Side-chain substitutions in a minibinder against a DNA repair methyltransferase

The target is the methylated-DNA--[protein]-cysteine S-methyltransferase of Periweissella cryptocerci, or possibly one domain of it.

Target sequence: MRIETEFCPVWVAGVDDTITQISFTELTGGQAHFPGGDAFAMQVTEYLAGARDHFELNTEFPYGTAFQKQVWQAMQTIPYGETRTYKEIATLIGSPKAQQAVGQAAKRNPLPFVYPCHRIMGANGKLTGFFGNSEYGLDIKKRLALHEQKSRQLSLFA

Starting design, a 74-residue minibinder: SEIYELVKERVDLAFAIQSKFFSEEIIEKYESQNPVEKAEIFLEELKKLNPENQSPILKKKLEKYLKKLKELEQ

In silico complex, binder last:
């Protein structure tokens, strides 16, 4: 299922009400509307409009080690419009020396938006760990982080 | 102002995503309008959607944006 946005198309895949993958590149076997995909389409619209700061969707990880799933789950503890370093996430999950492995897990996140890998940043503002570390993916990460910052600014004036 | 441009940007962004539900005539009308009129057209069209495609959260936010745009144009 494909969703157009202002800065990139987004693809979502799953079964019934459960989402198993979100991608910024086309997913093989193009899927028609499904309940989970329709729910995601509504919530990403709300998110991009600044009306939603977290996602309430049924998801399942299609892959990942126990460590990688811990990293992805820890991403959800990062408040909207805030960031954490890879070292901070590594410390949070009880593996304080594993910051490089946290970066690798973030890069492989199957469910961006719901597990907000765009809220993890390098200590010097270095952009890594998003959608395979491609130039395309890192640009999307930058734009999502800026989007949340702008939405937070608007809330201060609303 | 900076806030006006941010609100305008948010309205346009949400409209672009929701425009799949709107006719080409409505999309063309929207594009020719000022930011207040854009928000008004968008709200009117959202109210016409089937209930399963309506978002109360989005409508409430858009109403706040419209109010803010009107204030800033004063």
């Amino acid at each position: 299922m494909r969703i157009e946005t202002e800065f990139c198309p987004v693809w979502v895949a799953g079964v019934d009400d459960t989402i198993t993958q979100i991608s910024f590149t086309e997913l093989t076997g193009g899927q028609a509307h499904f309940p989970g995909g329709d729910a995601f389409a509504m919530q990403v619209t709300e998110y991009l409009a600044g009306a939603r700061d977290h996602f309430e969707l049924n998801t399942e990880f299609p892959y990942g080690t126990a460590f990688q799933k811990q990293v992805w789950q820890a991403m959800q503890t990062i408040p909207y419009g805030e960031t954490r370093t890879y070292k901070e996430i590594a410390t949070l999950i009880g593996s304080p020396k594993a910051q490089q492995a946290v970066g690798q897990a973030a890069k492989r996140n199957p469910l961006p938006f719901v597990y907000p890998c765009h809220r993890i940043m390098g200590a010097n503002g270095k952009l890594t760990g998003f959608f395979g570390n491609s130039e395309y993916g890192l640009d999307i990460k930058k734009r999502l982080a800026l989007h949340e910052q702008k939405s937070r600014q608007l809330s201060l004036f609303a | 102002s900076e806030i006006y441009e941010l609100v305008k940007e948010r309205v346009d962004l949400a409209f672009a995503i929701q425009s799949k539900f709107f006719s080409e005539e409505i999309i063309e009308k929207y594009e020719s309008q000022n930011p207040v009129e854009k928000a008004e057209i968008f709200l009117e069209e959202l109210k016409k959607l089937n209930p399963e495609n309506q978002s109360p959260i989005l409508k409430k936010k858009l109403e706040k944006y419209l109010k803010k745009l009107k204030e800033l144009e004063q």

The site comprises the target's helical residues from A41 to A49, the following loop from G50 to R52, a C-terminal helical stretch from H147 to F157, and the N-terminal strand and loop up to F7. The binder faces it with helix 1, helix 4 and a loop bearing S55. All structures here are modelled, and every statement about binding is a prediction drawn from them rather than a measurement. Each variant carries one substitution in the binder and is compared with the running best, initially the starting design.

R10L, in helix 1, is expected to hurt greatly. The binder's arginine lies against target H147 and hydrogen-bonds to that residue, including its backbone, and to S151. Leucine's side chain cannot form such bonds, which may be why the variant finds no reliable placement.

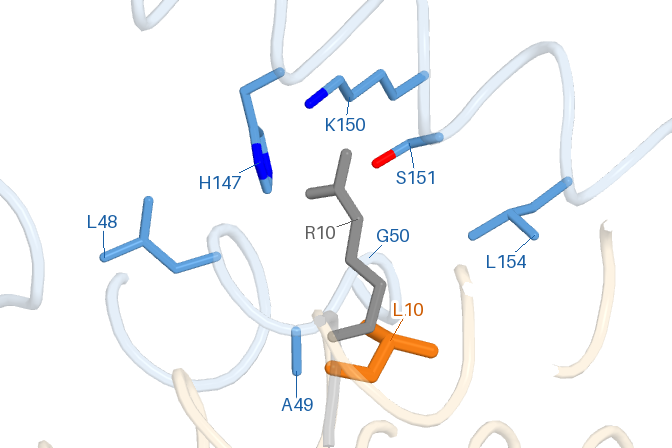
R10L laid onto the earlier design's pose near target H147 and S151, with the old side chain gray, the new one orange and target residues blue. Each close-up shows one of several predicted models, with close polar atoms joined by dashes; the text counts only contacts that most of the models share.

With R10F, the binder is far less likely to bind, by the model. Phenylalanine offers a broad ring but nothing to replace arginine's hydrogen bonds to target H147 and S151, and the modelled arrangement is again uncertain.

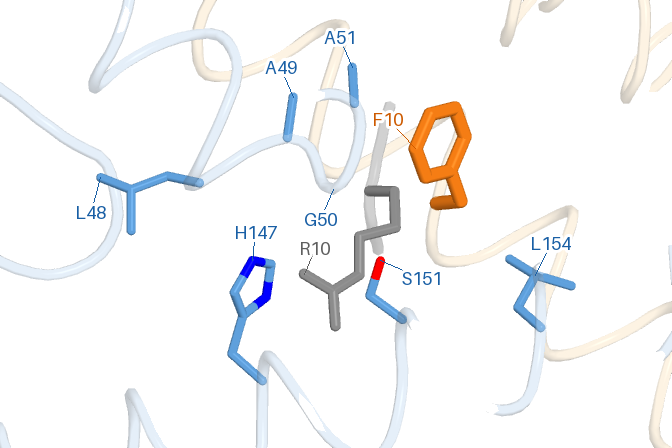
R10F with target A49, H147, S151 and L154.

A14L, one turn along helix 1, is expected to hurt badly. The binder's alanine rests against target A49, whereas the leucine variant cannot be positioned with confidence. Facing alanines let helices approach closely, so there is probably no room for a larger group.

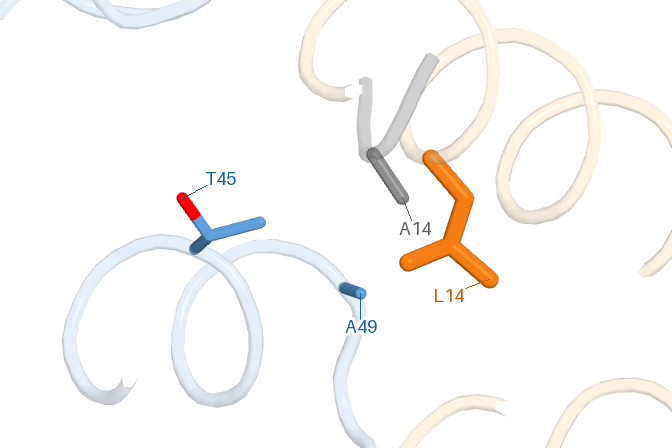
A14L with target T45 and A49.

R10K makes the design less likely to bind, by the model. Lysine keeps the positive charge but lacks the flat guanidinium group that can reach target H147 and S151 together, and no dependable complex emerges. The penalty is milder than for leucine or phenylalanine, suggesting that charge has some value but is insufficient.

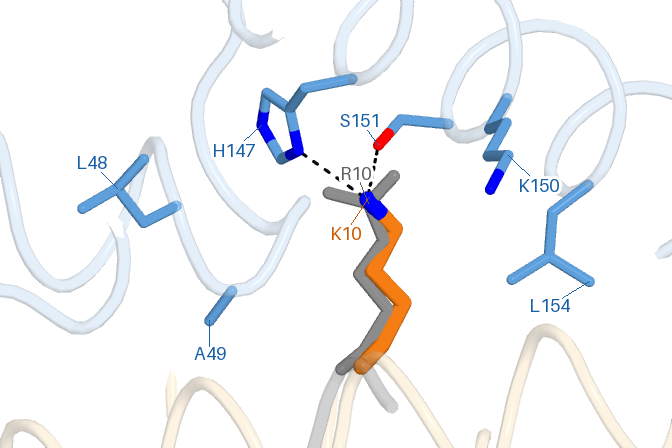
R10K with target H147, K150 and S151.

I17V, also in helix 1, is expected to help. Isoleucine contacts target T45 and L48, while valine, one carbon smaller, keeps T45 and meets T5 instead of L48. It may fit more comfortably between the target's helix and N-terminal loop. This variant becomes the running best.

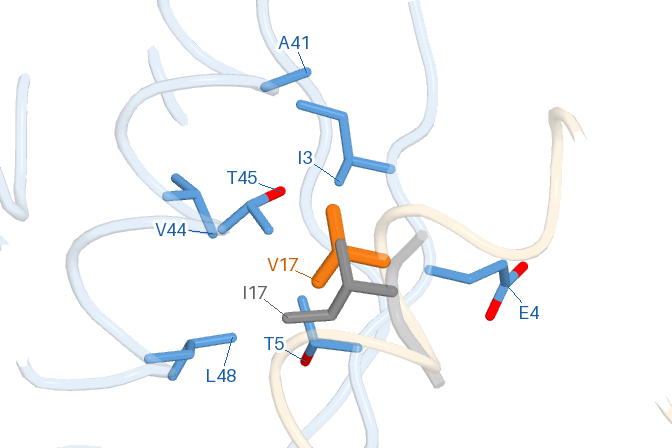
I17V with target T5, T45 and L48.

In helix 4, Y65M is expected to hurt. Tyrosine hydrogen-bonds to the backbone of target A49, whereas methionine only leans on target L154. Binder V17 gains contact with target E6, L48 and A49, but binder R10 loses its contact with A49 and its bond to the H147 backbone, and binder L6 leaves target K150. The tyrosine may therefore help hold helix 1 in register.

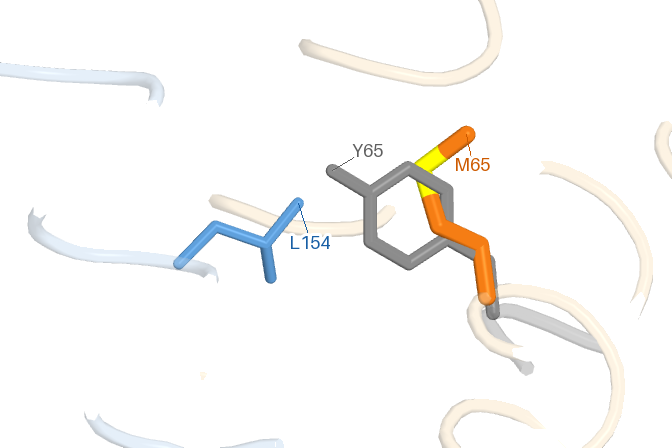
Y65M beside target L154, with the old binder laid onto the new pose.

A16K, in helix 1, leaves the design more likely to bind, by the model. Alanine touches target E6, and lysine touches T5 instead. A polar side chain may suit this polar loop, although no salt bridge appears and the contacts do not fully explain the gain. The running best now carries I17V and A16K.

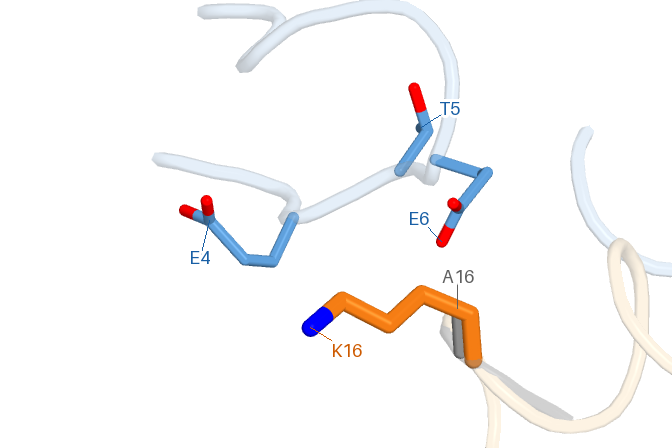
A16K with target E4, T5 and E6.

R10W is expected to hurt severely. Arginine's contacts with target A49, H147 and S151 give way to a tryptophan that lies against G50 and L154 and hydrogen-bonds to the G50 backbone. Binder L13 loses target E6 and F7, and binder L6 moves from target K150 to Q153. The bulky ring seems to displace helix 1, and a new salt bridge from binder K16 to target E6 does not compensate.

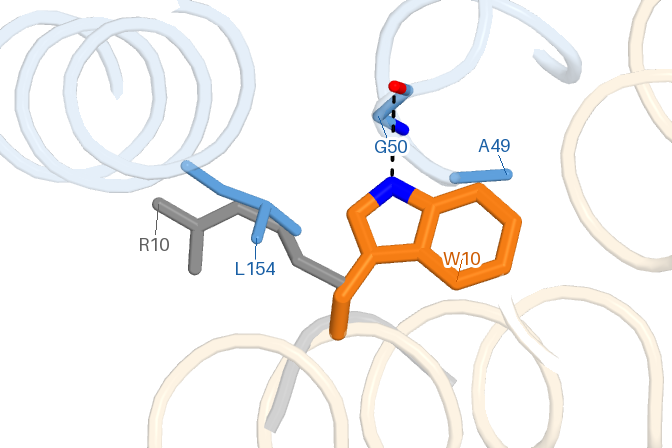
R10W with target A49, G50 and L154, the old binder laid onto the new pose.

By the model, V17F is much less likely to bind. Phenylalanine retains valine's contacts with target T5 and T45 and adds E6 and L48. However, binder R10 no longer rests against target H147, binder L13 leaves target F7, and binder K16 trades target T5 for a salt bridge with E6. Since valine also outperforms isoleucine, extra bulk here probably wedges the neighbouring residues out of place.

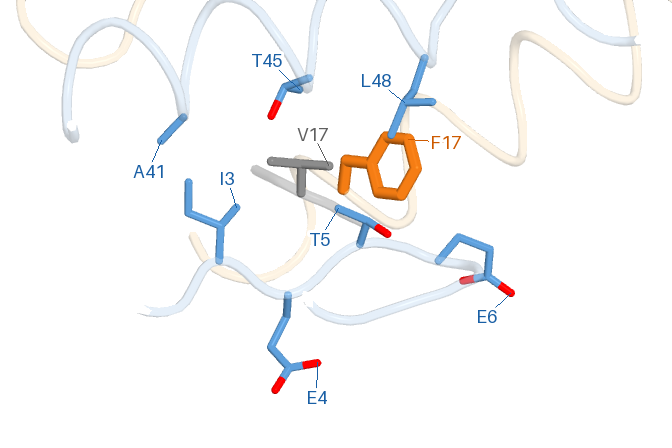
V17F with target T5, E6, T45 and L48.

K16S is expected to help. Where lysine touches only target T5, serine meets both T5 and E6 and hydrogen-bonds to the E6 backbone. Binder K68 also gains a bond to the backbone of target F157. Both lysine and serine improve on the original alanine, so polarity appears useful here, with the shorter residue perhaps settling closer to the loop. The running best now carries V17 and S16.

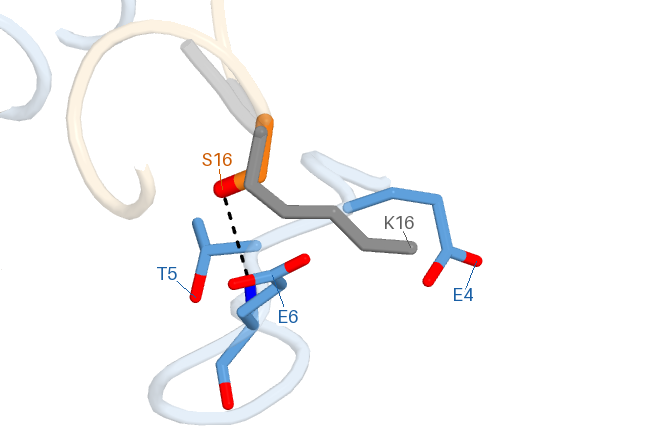
K16S with target E4, T5 and E6.

For L13N, in helix 1, the design is far less likely to bind, by the model. Leucine contacts target E6 and F7, but asparagine keeps only E6, and binder L58 also loses target T45. A polar amide is probably a poor partner for the F7 ring, which suits a hydrocarbon side chain.

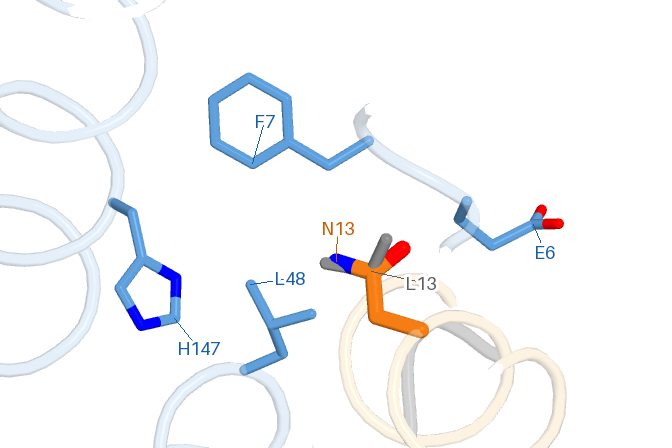
L13N with target E6, F7 and L48.

The loop substitution S55G is expected to hurt greatly. Serine sits against target M42 and E46 and hydrogen-bonds to E46, whereas the glycine variant has no trustworthy placement. Removing the hydroxyl and making the loop more flexible could both contribute.

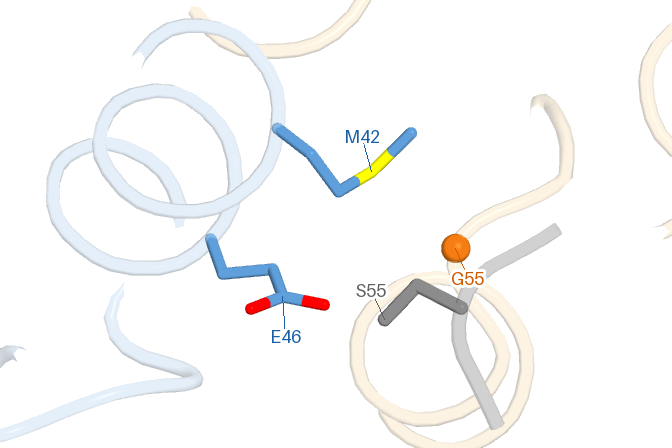
S55G with target M42 and E46.

R10L, now made in the design carrying V17 and S16, is again expected to hurt badly. Without arginine's contact with target A49 and its bonds to H147 and S151, the binder's position is unresolved. The gains further along helix 1 apparently cannot replace this polar anchor.

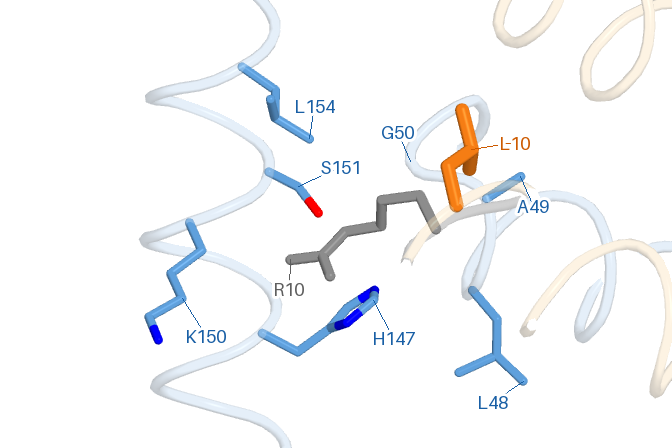
R10L laid onto the earlier design's pose, with target A49, H147 and S151.

I57P, in helix 4, makes the design much less likely to bind, by the model. Isoleucine spans target E46, A51 and R52, while proline reaches only E46. The compact ring leaves the target's loop uncovered and may also constrain the binder's backbone unfavorably.

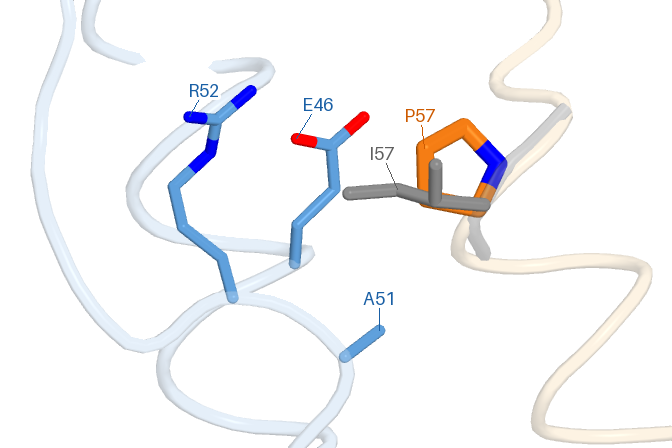
I57P with target E46, A51 and R52.

R10Y is expected to hurt severely. Like arginine, tyrosine hydrogen-bonds to target H147 and S151, and it lies against G50, K150 and L154, though no longer A49. Binder E9 gains a salt bridge with target K150, but binder I3, L13 and S16 lose target L154, F7 and T5, respectively. Tyrosine's own contacts do not explain the result; the lost charge and altered seating of helix 1 might.

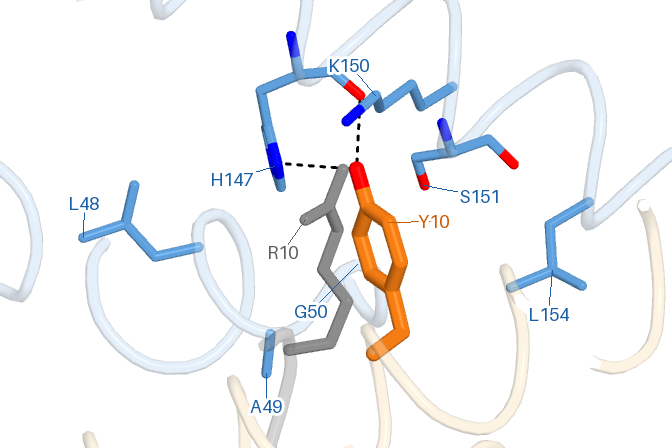
R10Y with target G50, H147, K150, S151 and L154.

K64E, in helix 4, is expected to hurt. Neither lysine nor glutamate makes a persistent contact with the target, and the only change is an added hydrogen bond from binder R10 to target H147. The contacts offer no explanation, though the charge reversal could act at longer range.

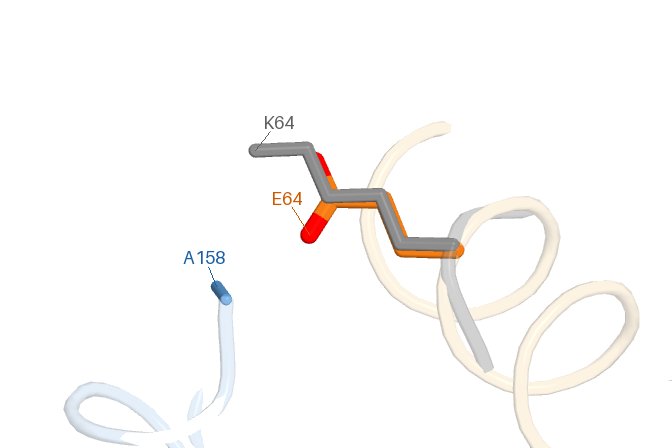
K64E near target A158.

The best design overall is the K16S variant, which differs from the start by A16S and I17V. It is far more likely to bind than the starting design, by the model, and its interface is predicted with confidence.

Final sequence: SEIYELVKERVDLAFSVQSKFFSEEIIEKYESQNPVEKAEIFLEELKKLNPENQSPILKKKLEKYLKKLKELEQ

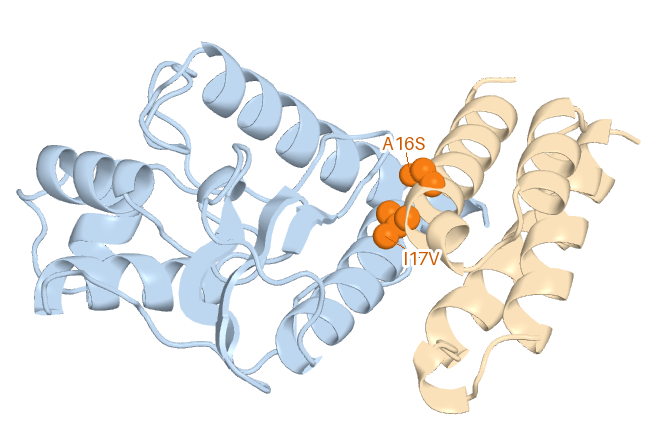
The final complex, with the target pale blue, the binder pale orange and the side chains that differ from the start as orange spheres.

For this target, the predictions favor arginine at binder position 10, bonding to target H147 and S151; none of the aliphatic, aromatic or charged replacements tried matches it. Along the same helix, they favor hydrophobic leucine at 13 against target F7, small alanine at 14 against target A49, short polar serine at 16 beside the backbone of target E6, and compact valine at 17 between target T5 and T45. Elsewhere they favor serine at 55 bonding to target E46, isoleucine at 57 covering target A51 and R52, and tyrosine at 65 bonding to the backbone of target A49. Binder I3, L6 and V7 supply nonpolar contact with the target's C-terminal helix, although their importance is untested.

The predictions disfavor extra bulk at binder positions 14 and 17, a polar amide at 13, glycine at 55, proline at 57, glutamate at 64 and methionine at 65. Above all, they favor side chains that fit without disturbing their neighbours, since a residue that touches more of the target can still lower predicted binding.